Biochemist: The target is a bacterial DUF503 domain-containing protein, possibly one domain of a longer chain: MLLYLELKIFIRSSHSLKDKRQVVHSIKDRLKSRYNLSVSELNSDNKWQTATLGIAYVGQDGKDMERMKRNIEENIYLNGNAEILSVKEEIL

The starting binder is a 118-residue nanobody: QVKLEESGGGLVQAGGSLRLSCAASGRPLSDYSMGWFRQTPGKERELVAAILRFGDDTHYADSVKGRFTISRDNAKSTVYLQMNSLKPEDTAVYYCAALDRGRNWGYWGPGTQVTVSS

This is the structural model for those sequences.
């Protein structure tokens, strides 16, 4: 089964596009180092406090997919200055 | 609402070890991803370690990897931080925190002082 998540995040600590790039890079690296998933930043919108992440995960069943979704969402809050504005979820 | 209270802080010599405990009450500990933060005067709080509620996945700051271990005992409603090979730069107030359903670190203990002397 394939889980696709599209997360729009707010980066409270960001005061520039450079700050945003650093936070997004850290989030992507942490997710990829901990989990077997693909993650990319979508849409370069020149806003320095928001970013959209596209995340793909191949899971075994619905319980595994829900566990991974929850862990991904909670990972956004690690290192403390990002929050989720919206989540789009698709199971393919 | 979950209530958190830290214990186990104190004075220790460099190279030594401490184990911090965080007692949770009011709500089951299993409802929360948990973290330990630390703060020195004049600086923002820094996430030191976290343990996620699903699968007990753990995360550590680079400065403590290999030295600190976070764990949880849901039956005792307690989160632990085992701190080994302590350095003077680990001196800080350590806070236990709970993550509010993937939104915020919304619940905090009052903190416990750890002082590492050379």
């Amino acid at each position: 089964m394939l889980l696709y998540l599209e997360l729009k995040i707010f980066i409270r600590s960001s005061h520039s596009l450079k700050d945003k790039r650093q936070v997004v890079h850290s989030i992507k690296d942490r997710l990829k180092s901990r989990y077997n998933l693909s993650v990319s930043e979508l849409n370069s919108d020149n806003k320095w406090q928001t970013a959209t992440l596209g995340i793909a995960y191949v899971g075994q069943d619905g319980k595994d997919m829900e566990r991974m979704k929850r862990n991904i969402e909670e990972n956004i809050y690690l290192n403390g200055n990002a929050e989720i504005l919206s989540v789009k979820e698709e199971i393919l | 609402q979950v209530k958190l209270e830290e214990s186990g802080g104190g004075l220790v010599q460099a190279g030594g070890s401490l184990r911090l405990s965080c007692a949770a009450s009011g709500r089951p500990l299993s409802d929360y991803s948990m973290g330990w933060f630390r703060q020195t005067p004049g600086k923002e709080r820094e996430l030191v370690a976290a343990i996620l509620r699903f699968g007990d996945d753990t995360h550590y700051a680079d400065s403590v990897k290999g030295r600190f271990t976070i764990s949880r005992d849901n039956a005792k409603s307690t989160v632990y931080l085992q701190m080994n090979s302590l350095k003077p730069e680990d001196t800080a107030v350590y806070y236990c925190a709970a993550l509010d359903r993937g939104r915020n670190w919304g619940y905090w203990g009052p903190g416990t002082q750890v002082t590492v002397s050379s």

What is the site like?

Structural biologist: It is mostly helical, with basic R30, R34, R67, K69 and R70, acidic E73 and E74, polar N71 and N75, and the greasier Y77 and L78. Strands add I84, V87 and E89, and loops add R12, Y35 and N81. Nanobody numbering simply runs along the chain. Every structure and outcome here is a prediction, untested by experiment.

Biochemist: Each trial modifies the template, meaning the best design so far. Does the nanobody's G102R swap, in CDR3, damage the interface?

Structural biologist: No, it is predicted to benefit binding, and it becomes the template. The starting design has no reliable placement on the target, and R102 makes no consistent contact, so the contacts don't explain the gain.

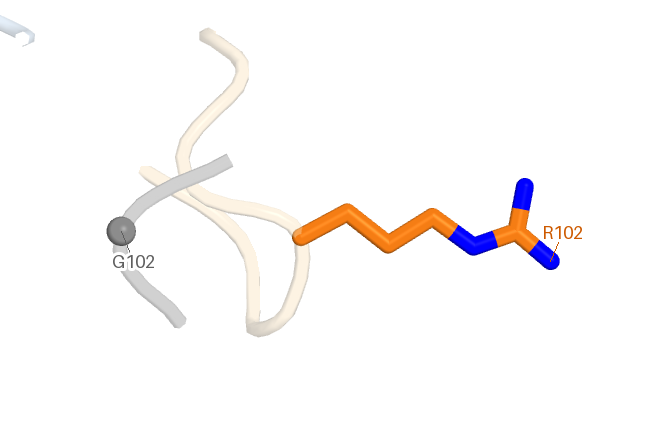
G102R, with no target residue near enough to draw; close-ups show old side chains in gray, new ones in orange and target residues in blue. Throughout, dashed lines are the polar contacts of just the one model drawn; the text follows the consensus of the predictions, so the two can differ.

Biochemist: Would F54Y, in CDR2, hurt the binder's grip?

Structural biologist: Yes, it is predicted to weaken it. F54 lies against the target's R70 and E74, and its backbone hydrogen-bonds to N71. Tyrosine adds only a hydroxyl, yet the pose becomes uncertain, for no evident reason.

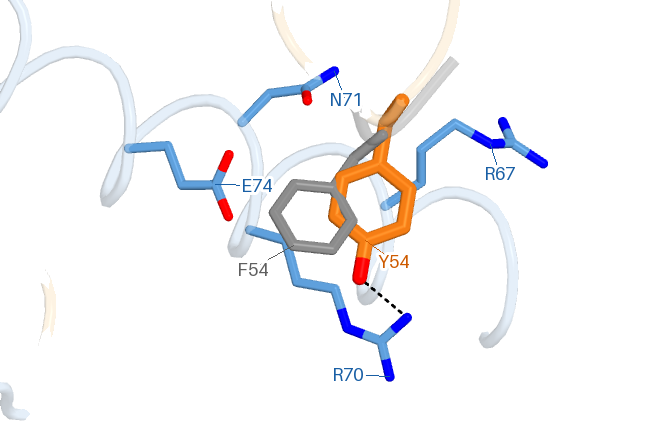
F54Y with target residues R67, R70, N71 and E74.

Biochemist: True or false: D100Y, in CDR3, boosts predicted affinity.

Structural biologist: False; predicted affinity goes down. D100 has no lasting contact to lose, and the tyrosine variant has no dependable pose, so the cause is unclear.

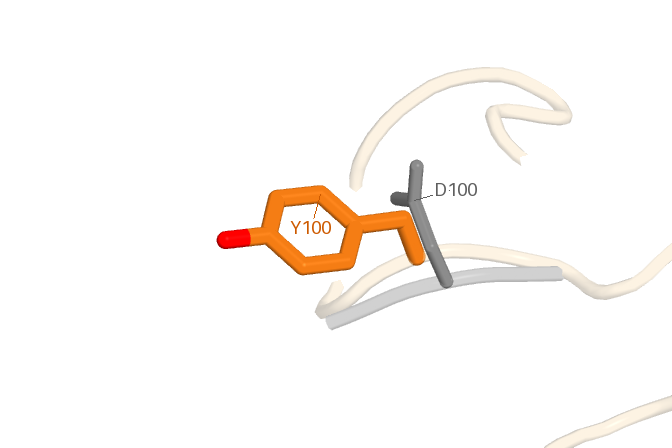
D100Y, with no target residue near enough to draw.

Biochemist: Does S33N, in CDR1, bind less well than the template?

Structural biologist: Yes, far less well in the prediction. The binder's S33 hydrogen-bonds to the target's E74, and with asparagine no clear pose emerges. The longer amide probably doesn't fit where a short hydroxyl does.

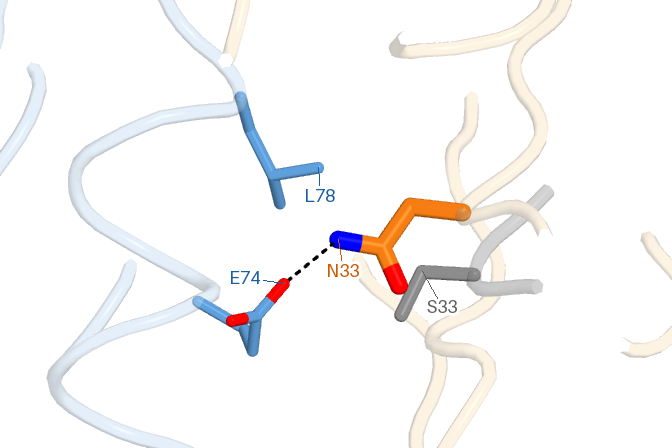
S33N with target residues E74 and L78.

Biochemist: Compared with the template, do F54V and T58A, both in CDR2, improve binding?

Structural biologist: No, predicted binding declines sharply, and the placement becomes unreliable. Valine removes the ring that covers the target's R70 and E74, while alanine trims a threonine that just grazes R34. I suspect the ring matters more, but the swaps aren't separated.

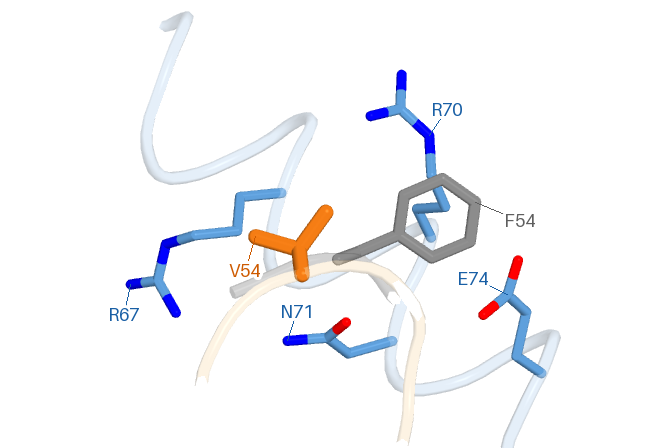
F54V with target residues R67, R70, N71 and E74.

Biochemist: Is T58S together with L99A, in CDR3, tolerated without loss of affinity?

Structural biologist: No, much predicted affinity is lost, along with any clear pose. T58 only brushes the target's R34, and L99 brushes E74 and Y77. Both swaps remove nonpolar bulk, though such light contacts hardly explain so large a drop.

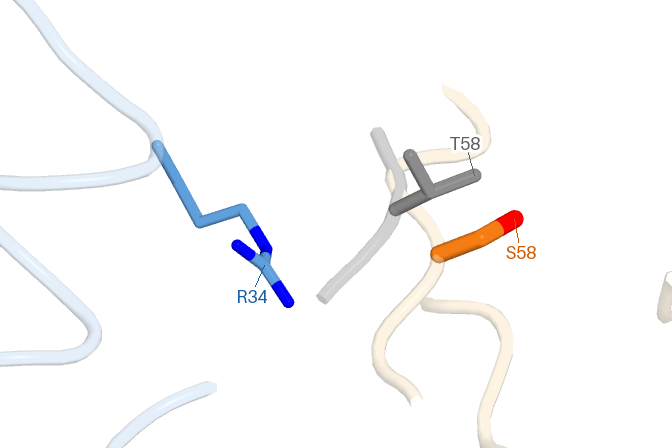
T58S with target residue R34.

Biochemist: Do R101G and N104G, both in CDR3, damage the interface?

Structural biologist: No, they are predicted to benefit binding greatly, and both enter the template. R101 has no stable contact, whereas the G101 backbone hydrogen-bonds to the target's E74. Position 104 trades a faint touch on R12 for one on Y77. Glycines may let the loop settle closer, though neither can be credited alone.

The pose also shifts. The binder's framework E44 gains a salt bridge to R12, F54 reaches R67, and R53 ends up near the similarly charged R70. Its A50 leaves L78, and L52 leaves N71 and E74.

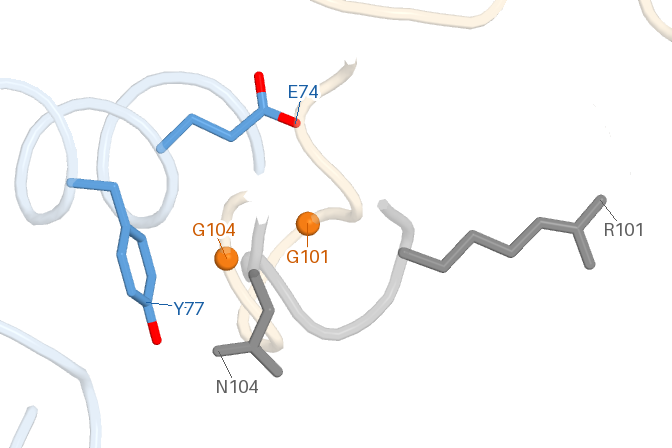
R101G and N104G with target residues E74 and Y77.

Biochemist: Would L99P with R103Y, both in CDR3, hurt the grip?

Structural biologist: Yes, they are predicted to weaken it severely. L99 now rests against the target's E74 and Y77, while R103 skims Y77. The variant has no trustworthy pose. Proline could remove that packing and distort the loop, but the tyrosine may share the blame.

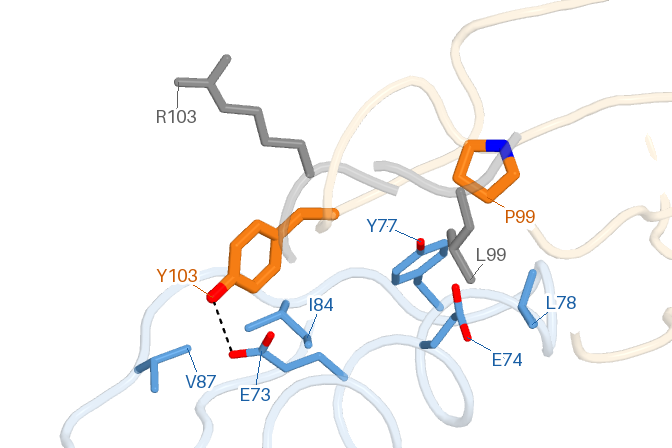
L99P and R103Y with target residues including E74, Y77 and L78.

Biochemist: True or false: D31P, in CDR1, with G101L boosts predicted affinity.

Structural biologist: False; predicted affinity falls steeply. Position 31 loses its light touch on the target's R70. L101 presses against E73, E74 and Y77, and its backbone bonds to Y77 instead of E74. Meanwhile the binder's E44 loses its salt bridge to R12, and R102 moves away from E73 and K69. The leucine may be gaining contacts by displacing others.

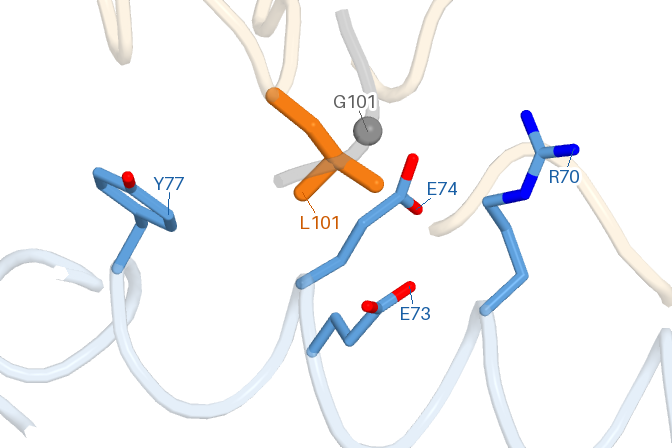
G101L with target residues R70, E73, E74 and Y77.

Biochemist: Does F54Y combined with D100Y bind less well than the template?

Structural biologist: No, it is predicted to bind better, and both swaps are carried forward. Y54 keeps the phenylalanine's packing against the target's R67 and R70 but loses its contacts with N71. Y100 lies against R70, where aspartate made no steady contact. The binder's R102 gains a backbone hydrogen bond to E73, while H59 leaves R30.

Aromatic rings make good surfaces for arginine to lie on. Each swap fared worse alone on the earlier template, so the benefit may depend on the shifted pose, the pairing, or both.

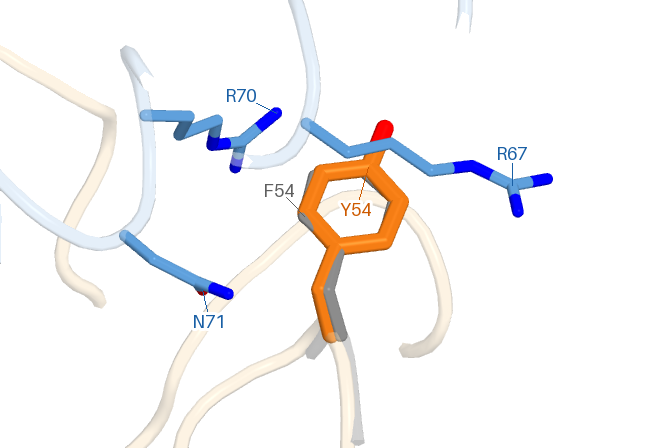
F54Y with target residues R67, R70 and N71.

Biochemist: Compared with the template, does Y54K improve binding?

Structural biologist: No, predicted binding declines. The ring's packing against the target's R67 and R70 gives way to a positive charge beside R67. Lost surface and repulsion probably both contribute.

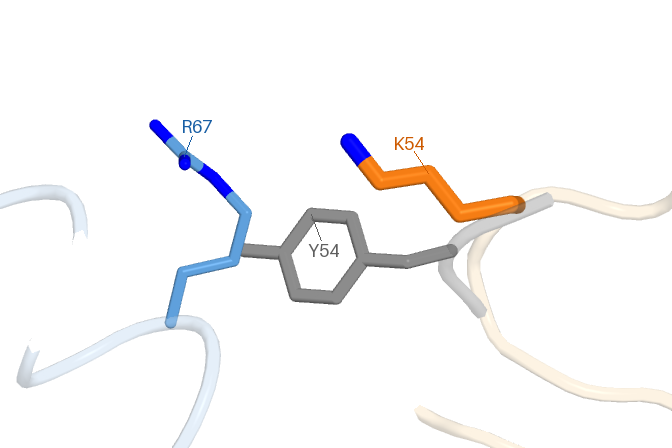
Y54K with target residue R67.

Biochemist: Is L99E tolerated without loss of affinity?

Structural biologist: No, predicted affinity drops heavily, and the pose is no longer well defined. Leucine nestles against the target's E74 and Y77. Glutamate would put a negative charge beside E74 and offer Y77 less nonpolar surface.

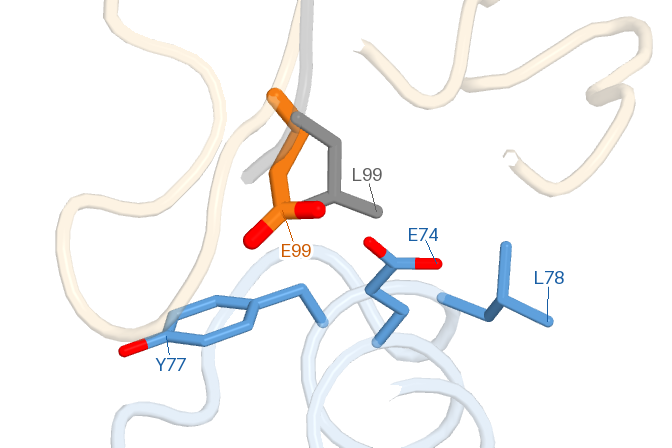
L99E with target residues E74, Y77 and L78.

Biochemist: Do D56G and H59N, both in CDR2, damage the interface?

Structural biologist: No, predicted binding roughly holds, and the template stays. Position 56 has no regular contact either way. N59 still lies against the target's L78, but hydrogen-bonds to R34 instead of the L78 backbone. The binder's Y54 gains a backbone bond to N71, while D31 and Y100 lose contact with R70. The exchanges seem to balance.

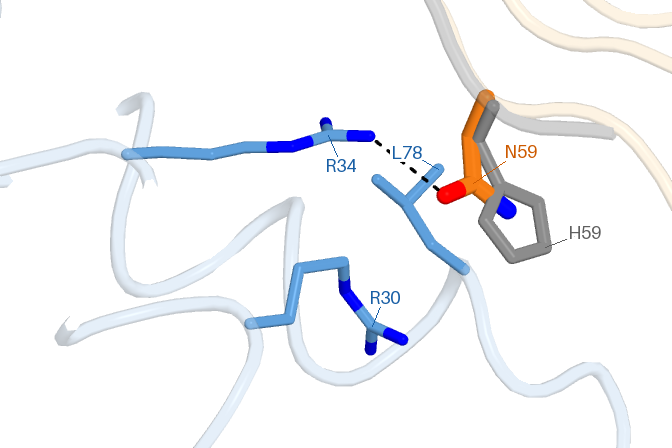
H59N with target residues R30, R34 and L78.

Biochemist: Would Y54R with G101I hurt the grip?

Structural biologist: Yes, they are predicted to weaken it greatly, leaving no convincing pose. Arginine brings positive charge where Y54 meets the target's R67 and R70. Isoleucine adds branched bulk where the G101 backbone bonds to E74. Either could be responsible.

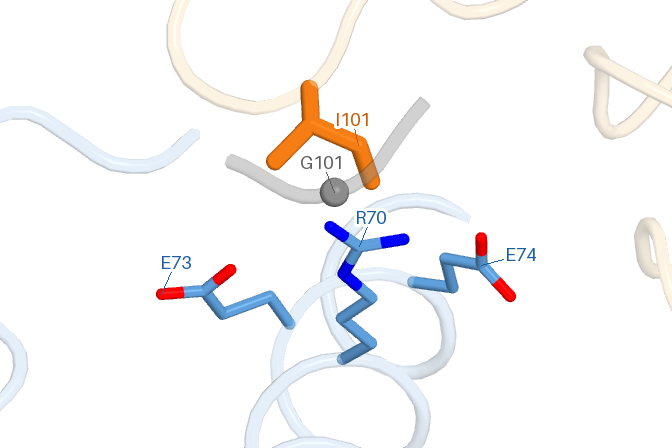
G101I with target residues R70, E73 and E74.

Biochemist: True or false: L99I boosts predicted affinity.

Structural biologist: False; predicted affinity goes down. Isoleucine keeps leucine's contact with the target's E74 but loses Y77. The binder's D57 gains a salt bridge to R30, yet D31 and Y100 lose R70, and G101 loses its bond to E74. Shape apparently matters here as well as hydrophobicity.

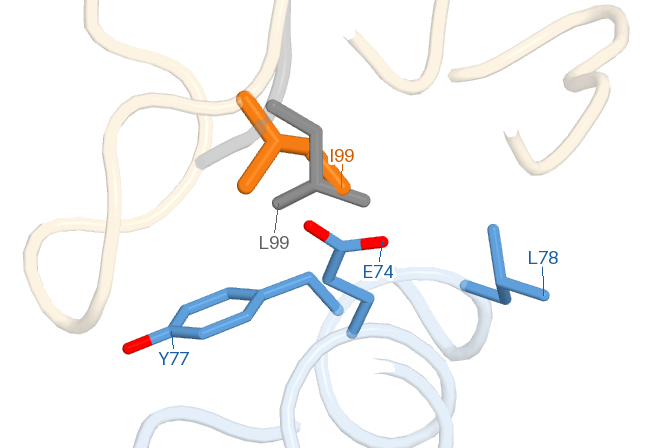
L99I with target residues E74, Y77 and L78.

Biochemist: Does L99Y with Y100D bind less well than the template?

Structural biologist: Yes, far less well by prediction, with no settled pose. Tyrosine may be too large for leucine's place against the target's E74 and Y77, and restoring aspartate at 100 removes the ring from R70. Their effects can't be separated here.

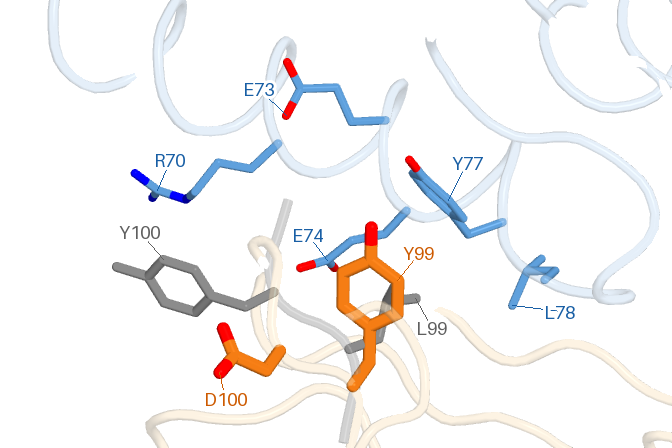
L99Y and Y100D with target residues including R70, E74 and Y77.

Biochemist: Compared with the template, does L52Q, in CDR2, with G104P improve binding?

Structural biologist: No, predicted binding declines a great deal. Q52 retains leucine's contact with the target's L78 and adds hydrogen bonds to Y35 and the N71 backbone. P104 sits more firmly against Y77 than glycine does. The binder's R53 gains a salt bridge to E74, and W105 reaches L78. However, D31 and Y100 lose R70, and H59 loses its bond to the L78 backbone. Those losses may outweigh the additions.

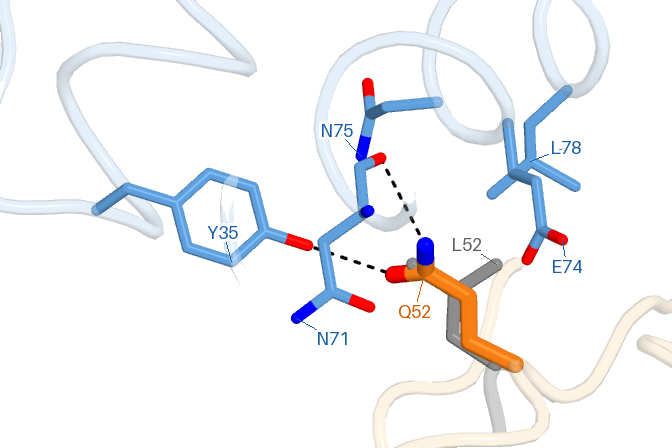
L52Q with target residues including Y35, N71 and L78.

Biochemist: Is R53W, in CDR2, with G101W tolerated without loss of affinity?

Structural biologist: No, the predicted loss is large. W53 removes a positive charge near the target's R70, lies against R67 and R70, and hydrogen-bonds to N71. W101 replaces glycine's backbone bond to E74 with packing on K69, R70 and E73 and a bond to E73. The binder's Y54 gains a hydrogen bond to R67, but both Y54 and Y100 lose R70, and R102 loses its backbone bond to E73. The tryptophans seem to crowd out existing partners.

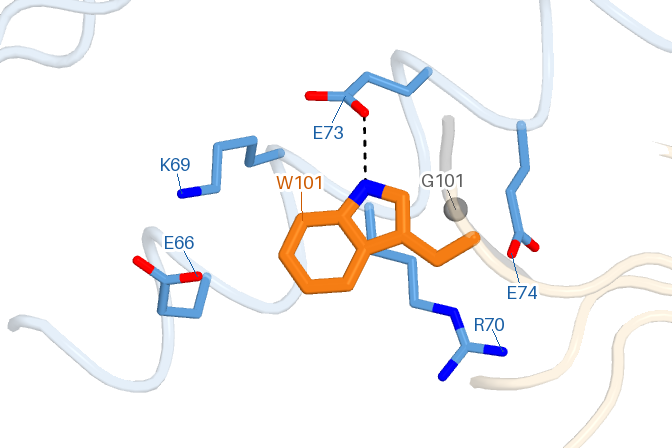
G101W with target residues including K69, R70, E73 and E74.

Biochemist: Which design is best overall?

Structural biologist: The one carrying F54Y, D100Y, R101G, G102R and N104G. It is predicted to bind far better than the start, with a confidently modelled interface: QVKLEESGGGLVQAGGSLRLSCAASGRPLSDYSMGWFRQTPGKERELVAAILRYGDDTHYADSVKGRFTISRDNAKSTVYLQMNSLKPEDTAVYYCAALYGRRGWGYWGPGTQVTVSS

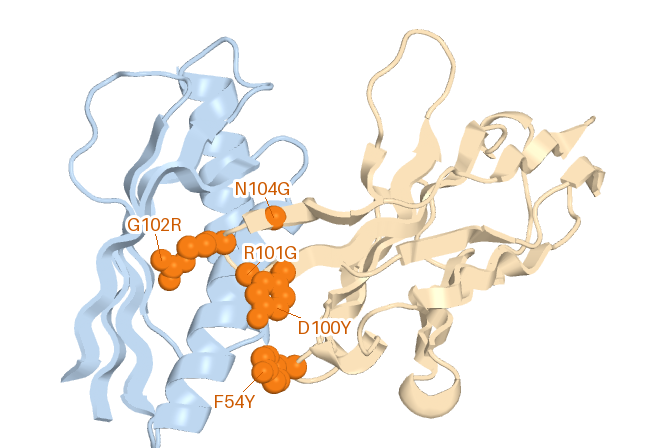
The final complex, with the target pale blue, the binder pale orange and side chains that differ from the start as orange spheres.

Biochemist: So what does this target want from a binder?

Structural biologist: The predictions favor aromatic rings at binder positions 54 and 100 against the target's R67 and R70, leucine at 99 against E74 and Y77, and a small serine at 33 bonding to E74. They favor glycines at 101 and 104, introduced as a pair, with the 101 backbone reaching E74. Arginine at 102 forms salt bridges to E73 and E89, contacts V87 and makes backbone bonds to E73 and Y77, despite the nearby K69.

Around that core, the binder's L47, L52 and H59 cover L78, W105 holds Y77, and E44 pairs with R12. D31 bonds to R70, D57 to Y35, and T58 to R34. Positions 56 and 59 appear to allow some change.

The predictions argue against positive charge at 54 and against replacing leucine at 99, even with isoleucine. Bulk at 101 and new prolines also fare poorly, though always alongside another swap. Above all, avoid adding contacts at the expense of the hold on R70, E73 and E74.